Substitutions in an antibody Fv modelled against a DivIVA domain-containing protein

The target is a DivIVA domain-containing protein from Acidipropionibacterium: MFPFSRSNRPSRQAFPGPITVEEIRSVRFAKGGRSDYRAEQVDDFLDALIAKVAAGEPIDQMVHRPRFKLSTKFDGAYLADDVDAFIDSLQGRPVAPRQN

The starting Fv, numbered sequentially along each chain, is: VH: QVQLVESGGGVVRPGRSLRLSCAASGFTFSRSEMNWVRQAPGKGLEWVAYIRRGGGIAYYRDSVKGRFTISRDDSKNTLYLQMNSLRTEDTAVYYCARERKIVDDDGELYYVMDVWGLGTTVTVSS VL: DIVMTQSPLSLSVTPGEPASISCRSSQSLVDFFGDTRLDWYLQKPGHSPQLLIYLASKRFSGVPDRFSGSGSGTEYTLKISRVEAEDVGVYYCMQLFGLPDTFGQGTKLEIK

Folding the sequences together gives this model.
């Protein structure tokens, strides 16, 4: 997703709801370049995060200081600032109860 | 030159408050995560609190939750630790430390506390 | 909390001889990406701590190559191949795997 809808930029709310699988699955990041995060590693991280959220498991350790390998190319990367902002939005929030 | 200078320590009785300051220079303070780490006399290092860039996310060790508040003023390049309801076990030298993202030779991102202040001493005694 | 246990707590070394310091964690420090989130610090007398080793084995910028780190799982070692007078101080391991961050008790290195 390119987050530059000027009328729809996400804002931080004082009390966003519980973390859901859908918000992680639907997130999109602007294209990055050199010294941004390798898209493959971000995708693998988000897939593992989805698995934990779907299982109702805590994610605090996983999101506190995430590591990503930096891209050395102008393609195959997500803008690091977008990834960082998304991961910041997950910190301090409870995981949603399972919904079946 | 990167520098951190703590101040605001002193001698106080239990139950009182102190506010520590950490003045930063030589780097872009607003883009850095910051930590407070303390060291009781003759003891080892103990992490106290963390604040993310932007100031919206903070973490505390359990023994200080509800009593201590970490904050930052990016316009003044200053980190703070408000310490309320002080106890004798809070007696320590308090260091502020910059947390920096580094990229190693393999292109991997990591987080290190690479610059520390000289510390400010807090003594809580009857 | 993740408990970090150092041994020995004190050691005295003749200059030019090797030194070895151990650190044990109460759980694995290996993260999702397979990286070991353990750092080593040195606090020289009268100074604040300084970073030596990060990710268990990587030397921080400016750290002499006589310092090396190794280990995985729950067991970690800092080695100094030839101790010099400026190496005196207290060495701490620290984990960044879990909240809260925790340090070992420290290992005091002295010359003699």
């Amino acid at each position: 997703m390119f987050p530059f809808s000027r009328s729809n930029r996400p804002s931080r709310q004082a009390f966003p709801g519980p973390i859901t699988v859908e918000e992680i699955r639907s997130v999109r990041f602007a294209k990055g370049g050199r010294s941004d995060y390798r898209a493959e590693q971000v995708d693998d991280f988000l897939d593992a995060l989805i698995a934990k959220v779907a299982a109702g498991e805590p994610i605090d350790q996983m999101v506190h200081r995430p590591r990503f390998k930096l891209s050395t190319k102008f393609d195959g990367a997500y803008l690091a600032d977008d990834v960082d902002a998304f991961i910041d939005s997950l910190q301090g929030r409870p995981v949603a109860p399972r919904q079946n | 030159q990167v520098q951190l200078v703590e101040s605001g320590g002193g001698v106080v009785r239990p139950g009182r408050s102190l506010r520590l300051s950490c003045a930063a220079s030589g780097f872009t303070f607003s883009r850095s995560e910051m930590n407070w780490v303390r060291q009781a006399p003759g003891k080892g290092l103990e992490w106290v609190a963390y604040i993310r860039r932007g100031g919206g996310i903070a973490y505390y060790r359990d023994s200080v939750k509800g009593r201590f508040t970490i904050s930052r003023d990016d316009s003044k390049n200053t980190l703070y630790l408000q310490m309320n309801s002080l106890r004798t076990e809070d007696t320590a030298v308090y260091y502020c430390a910059r947390e920096r993202k580094i990229v190693d030779d393999d292109g991997e991102l990591y987080y290190v506390m690479d610059v520390w202040g000289l510390g400010t001493t807090v003594t809580v005694s009857s | 909390d993740i408990v970090m246990t150092q041994s020995p707590l004190s050691l005295s070394v003749t200059p030019g001889e090797p030194a070895s310091i151990s650190c044990r964690s109460s759980q694995s420090l290996v993260d999702f990406f397979g990286d070991t989130r353990l750092d080593w610090y040195l606090q020289k007398p009268g100074h604040s701590p300084q970073l030596l080793i990060y990710l268990a084995s990587k030397r921080f910028s400016g750290v002499p190559d006589r310092f090396s780190g190794s280990g995985s799982g729950t067991e970690y070692t800092l080695k100094i191949s030839r101790v010099e007078a400026e190496d005196v101080g207290v060495y701490y391991c620290m984990q960044l795997f879990g909240l809260p961050d925790t340090f070992g008790q420290g290992t005091k290195l002295e010359i003699k």

All structures and effects on binding are computed predictions, not measurements.

The first design makes L:L99E in CDR-L3, where the leucine rests against target H64 (H: and L: mark the binder's heavy and light chains, and target residues have no prefix). Predicted binding is essentially unchanged, so the starting Fv remains the template, the best design so far. The glutamate still lies against H64, suggesting that this contact does not require a hydrophobic residue.

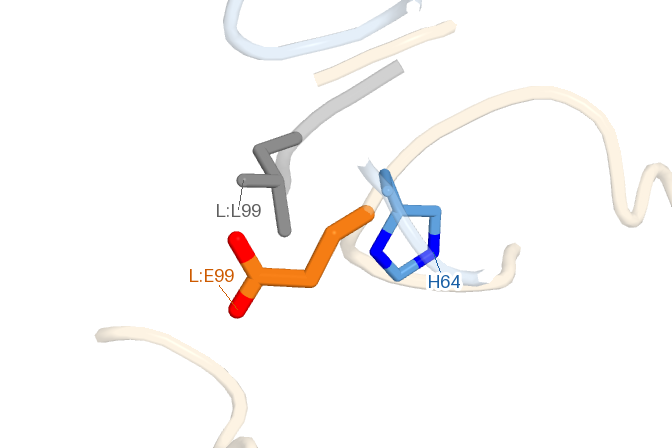
L:L99E beside H64, with the old side chain in gray, the new one in orange and the target in blue. The close-ups each come from a single predicted structure, whose polar contacts are dashed; the text goes by what most predictions agree on, which may be fewer bonds.

The second design combines H:E108D and H:Y111F in CDR-H3 with L:L96G in CDR-L3. H:E108 forms a salt bridge with R67 and touches K69, H:Y111 lies against R65 and P66 and hydrogen-bonds to the P66 backbone, and L:L96 contacts R65. The design is predicted to bind about as well as the template and is not kept. H:D108 pairs with K69, H:F111 contacts R65 and R67 without the hydrogen bond, and L:G96 only grazes H64. New contacts from L:F33 to Q41 and P66 may offset the losses.

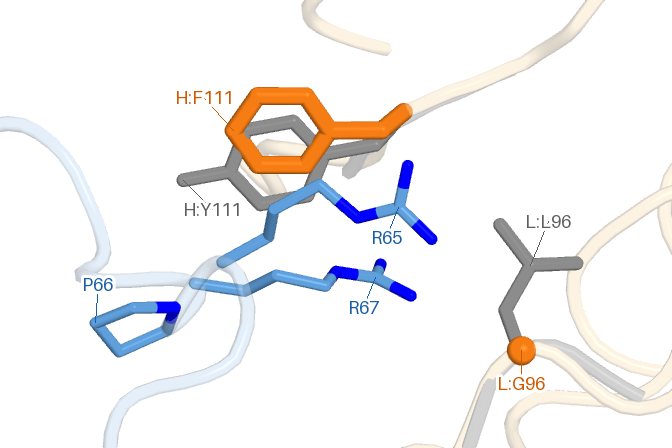
H:Y111F and L:L96G with R65, P66 and R67.

The third design joins H:Y50F and H:Y59T in CDR-H2 with L:D101K in CDR-L3. Both tyrosines touch H64, H:Y59 hydrogen-bonds to Q91, and L:D101 forms a salt bridge with R65. The combination is predicted to impair binding severely and is discarded. No reliable bound arrangement emerges, so its contacts are unknown. Replacing the acidic partner of R65 with a positive charge is a plausible cause, although the tyrosine substitutions may contribute.

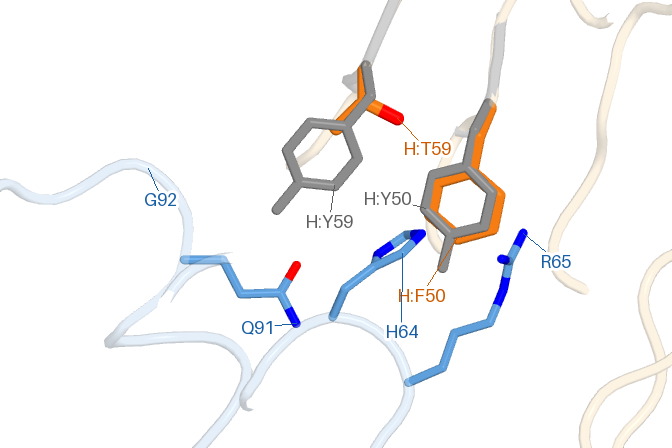
H:Y59T and H:Y50F, laid onto the template's pose, near H64, R65 and Q91.

In the fourth design, L:D35G removes a CDR-L1 aspartate that lies against R67 and pairs with its charge. The substitution is predicted to improve binding, and this design becomes the template. The glycine scarcely reaches R67, while L:F33 gains a contact with Q41 and some packing elsewhere is lost. The contacts do not readily explain the gain, though glycine may let the loop settle more comfortably.

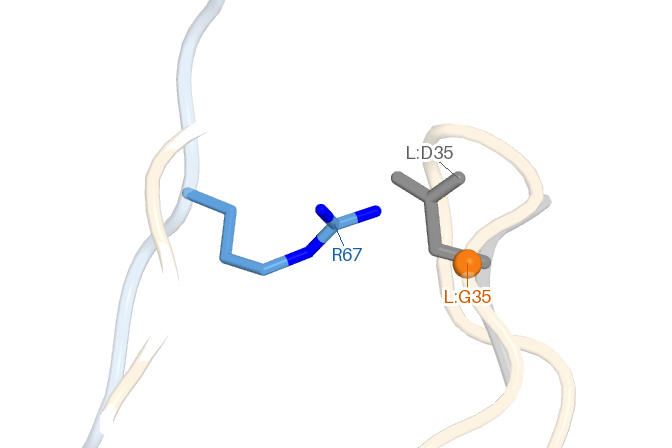
L:D35G next to R67.

The fifth design makes H:K101R in CDR-H3, where the lysine forms a salt bridge with D84. Predicted binding stays level, and the lysine is retained. Arginine preserves the bridge and adds a hydrogen bond to target Y37, so the positive charge common to both may be what counts.

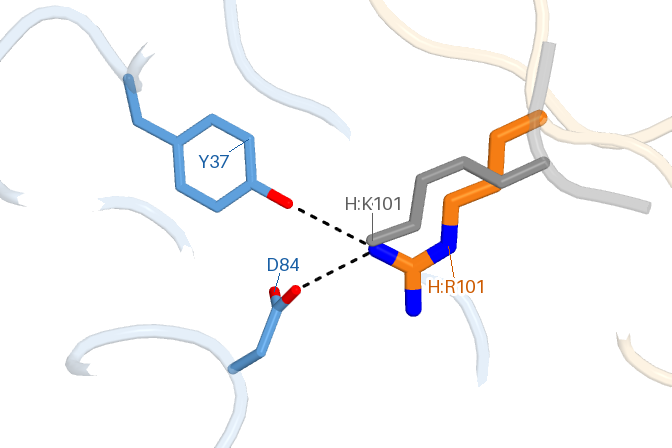
H:K101R with target Y37 and D84.

The sixth design combines H:G107L and H:L109Q in CDR-H3 with L:R37Y in CDR-L1. H:G107 shares a backbone hydrogen bond with L70. H:L109 touches target Y37 and L70, and its backbone bonds to R67 and F68. L:R37 bonds to the R65 backbone while lying against the similarly charged R67. This design is predicted to bind more tightly, and all three substitutions enter the template. The bonds to L70 and F68 persist, H:Q109 adds a hydrogen bond to target Y37, and the L:L96 backbone gains one to R65. L:Y37 keeps the old arginine's contacts without its charge. Reduced repulsion and the added polar contacts are both plausible reasons, but no substitution can be credited alone.

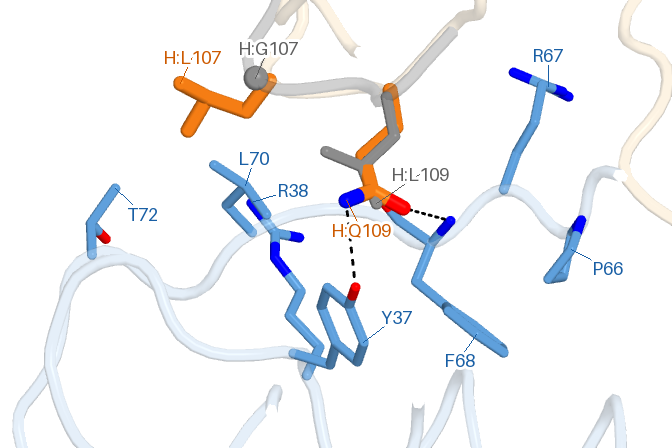
H:L109Q and H:G107L with target Y37, R67, F68 and L70.

The seventh design makes L:F32P in CDR-L1, whose phenyl ring sits against D44 and A48 on a target helix. It is a poorer predicted binder and is dropped. Proline makes no lasting contact, and the neighbouring L:F33 leaves F68 and touches D44. The small, rigid residue probably cannot cover the helix and may also distort the loop.

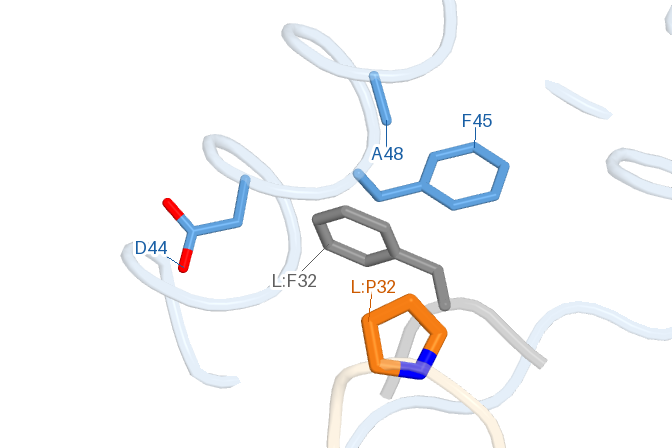
L:F32P beside D44, F45 and A48.

The eighth design brings together H:R52F and H:G55N in CDR-H2 and L:F97Y in CDR-L3. H:R52 forms a salt bridge with D88 and hydrogen-bonds to Q91 and the H64 backbone, H:G55 has no consistent partner, and L:F97 touches Q61. There is little predicted effect, and the template stands. H:F52 rests on D88 and Q91, H:N55 brushes S11, and L:Y97 stays on Q61. Aromatic packing may compensate for the lost polar bonds.

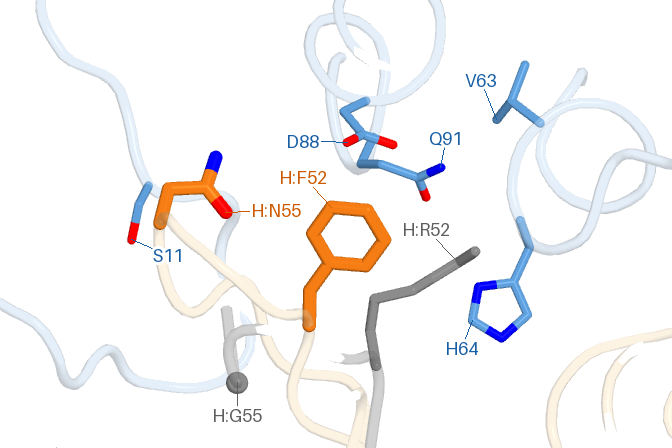
H:R52F and H:G55N with S11, H64, D88 and Q91.

The ninth design makes H:Y111F alone, removing the hydroxyl from the tyrosine that covers R65 and P66 and bonds to the P66 backbone. This is predicted to weaken binding, so the tyrosine stays. The ring keeps its packing, but the hydrogen bond disappears, as do those from H:Q109 to target Y37 and F68. The second design tolerates the same substitution in different company, so the hydroxyl's value may depend on context, perhaps through steadying H:Q109.

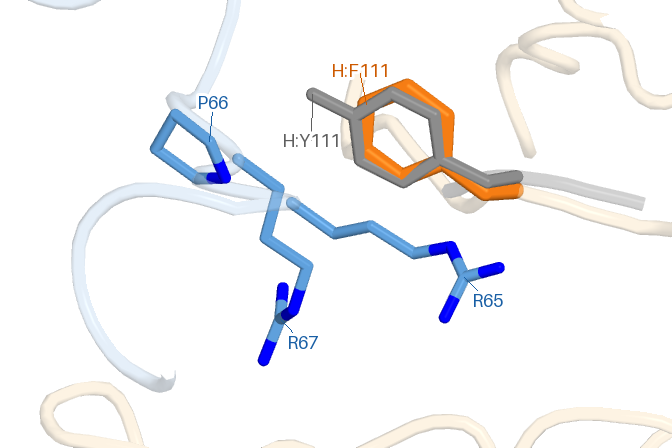
H:Y111F with R65, P66 and R67.

The tenth design isolates L:F97Y at the ring that contacts Q61. It is an equivalent predicted binder and is not adopted. Tyrosine makes the same contact, and its hydroxyl apparently finds no partner.

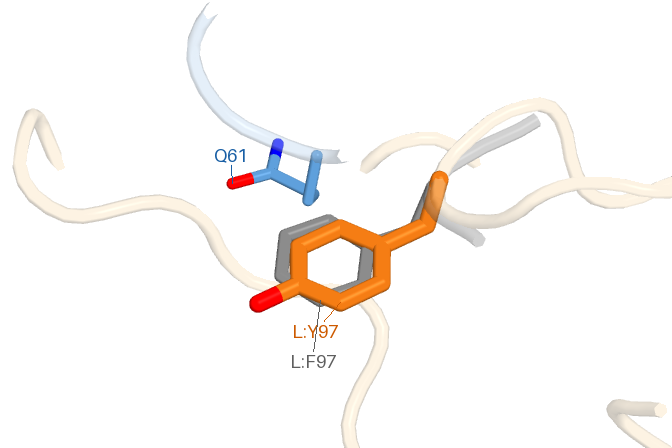
L:F97Y against Q61.

The eleventh design, H:Y111L, puts an aliphatic side chain in place of the tyrosine that engages R65 and P66. It is predicted to bind more weakly and is set aside. Leucine reaches only R65, H:Q109 loses target Y37, and H:K101 loses its bridge to D84, although other CDR-H3 contacts form along F68 to L70. As with phenylalanine, the disturbance spreads, suggesting that the tyrosine helps position the loop in this template.

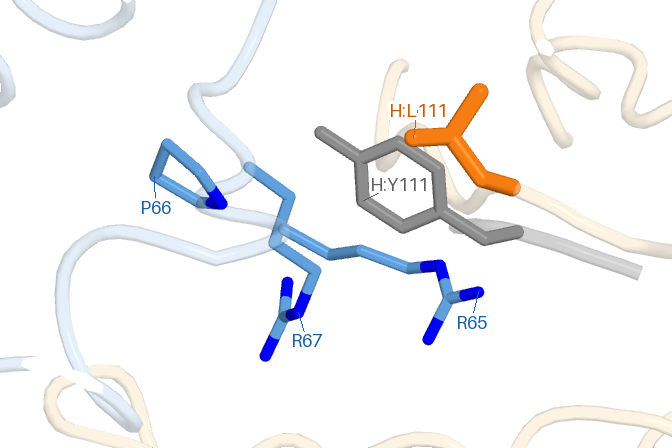
H:Y111L with R65, P66 and R67.

The twelfth design makes only H:R52F, replacing the arginine that bonds to H64, D88 and Q91. Predicted binding hardly moves, and the template is unchanged. The ring again lies on D88 and Q91, which implies that a large neutral side chain can stand in for the charged one.

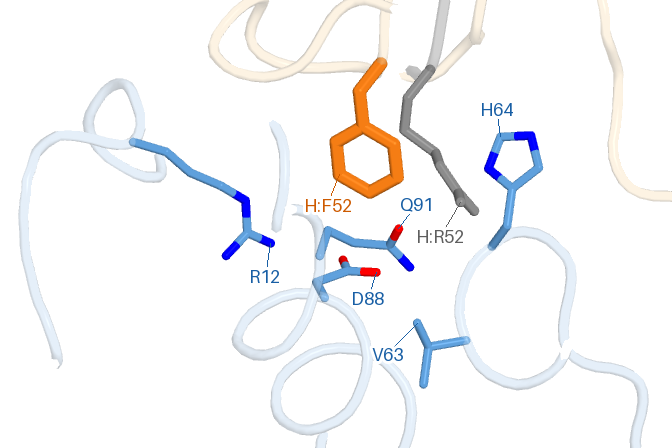
H:R52F near H64, D88 and Q91.

The thirteenth design combines H:R52F, H:R53Y and L:F97Y, replacing both CDR-H2 arginines that pair with D88 and the phenylalanine on Q61. It is predicted to bind much as the template does and is not carried forward. H:F52 contacts R12 and D88, H:Y53 lies against R9 and hydrogen-bonds to it, and L:Y97 remains on Q61. Contacts with the target's N-terminal segment may make up for the missing salt bridges.

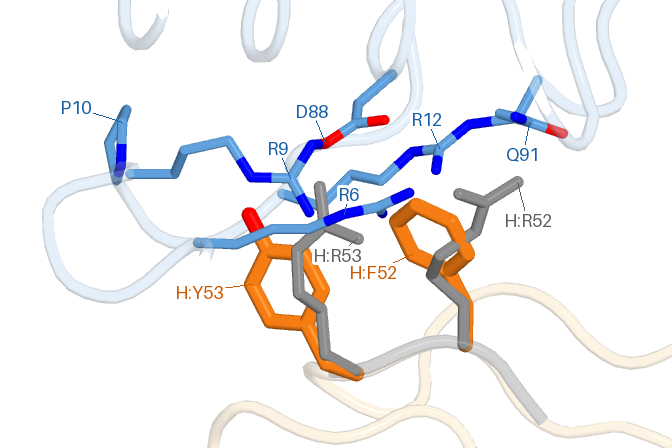
H:R52F and H:R53Y, with the template laid onto the new pose, near R9, R12 and D88.

In the fourteenth design, H:R53Y alone replaces one of the arginines bridging to D88. The predicted effect is neutral, and the arginine is kept. This time the tyrosine only skims D84 and D88, so that bridge seems dispensable even without a contact to R9.

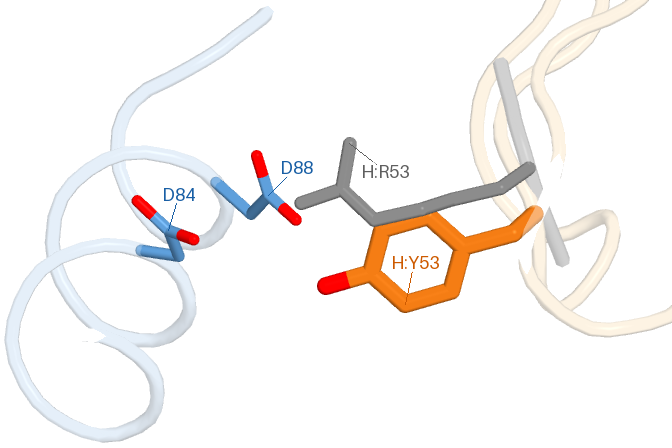
H:R53Y beside D84 and D88.

The fifteenth design, H:G55N, adds a side chain where glycine makes no stable contact. It is predicted neither to strengthen nor to weaken binding, and the template holds. The asparagine hydrogen-bonds to Q91 while H:Y59 loses its own bond there, possibly an even exchange.

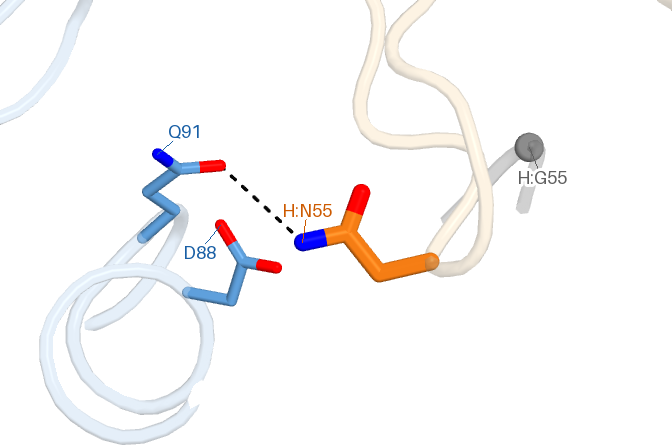
H:G55N, with the template laid onto the new pose, near D88 and Q91.

The sixteenth design makes H:Y59H at the tyrosine that touches H64 and hydrogen-bonds to Q91. Predicted binding is comparable, and the substitution is not retained. Histidine keeps the bond to Q91 but not the packing against H64, which therefore appears to add little from this position.

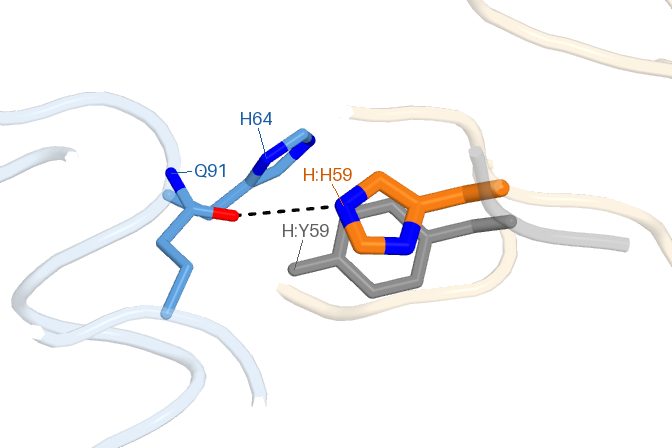
H:Y59H with H64 and Q91.

The best design overall is the sixth, a far better predicted binder than the starting Fv, with a confidently modelled interface. It carries L:D35G, L:R37Y, H:G107L and H:L109Q: VH: QVQLVESGGGVVRPGRSLRLSCAASGFTFSRSEMNWVRQAPGKGLEWVAYIRRGGGIAYYRDSVKGRFTISRDDSKNTLYLQMNSLRTEDTAVYYCARERKIVDDDLEQYYVMDVWGLGTTVTVSS VL: DIVMTQSPLSLSVTPGEPASISCRSSQSLVDFFGGTYLDWYLQKPGHSPQLLIYLASKRFSGVPDRFSGSGSGTEYTLKISRVEAEDVGVYYCMQLFGLPDTFGQGTKLEIK

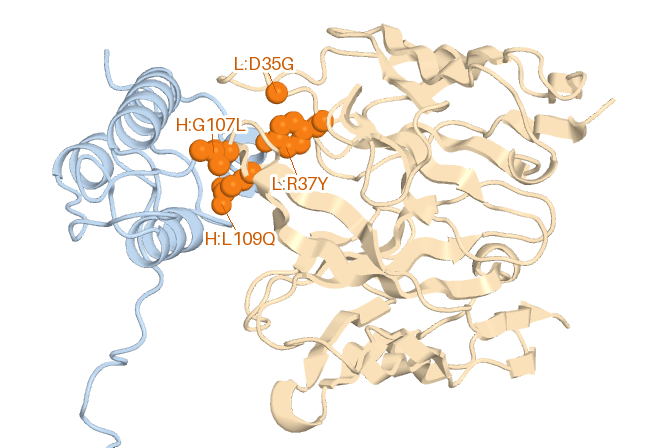
The final complex, with the target in pale blue, the binder in pale orange and the substituted side chains as orange spheres.

The predictions favor a binder that grips the target stretch from H64 to L70. H:E99 and L:D101 supply acids for R65, H:E108 and L:D31 do so for R67, and H:Y111, H:Q109, H:L107 and L:Y37 hydrogen-bond to the target backbone. Tyrosine is preferred at H:111 in this setting, as are an aromatic ring at L:32 against the helix and glycine over aspartate at L:35. Leucine at H:107, glutamine at H:109 and an uncharged tyrosine at L:37 are favored as a set. Either lysine or arginine serves at H:101, while H:52, H:53, H:55, L:97 and L:99 accept the alternatives tried without predicted gain, as H:59 accepts histidine. The predictions argue against proline at L:32, against phenylalanine or leucine at H:111 alongside H:Q109, and against reversing the charge at L:101 while replacing H:Y50 and H:Y59.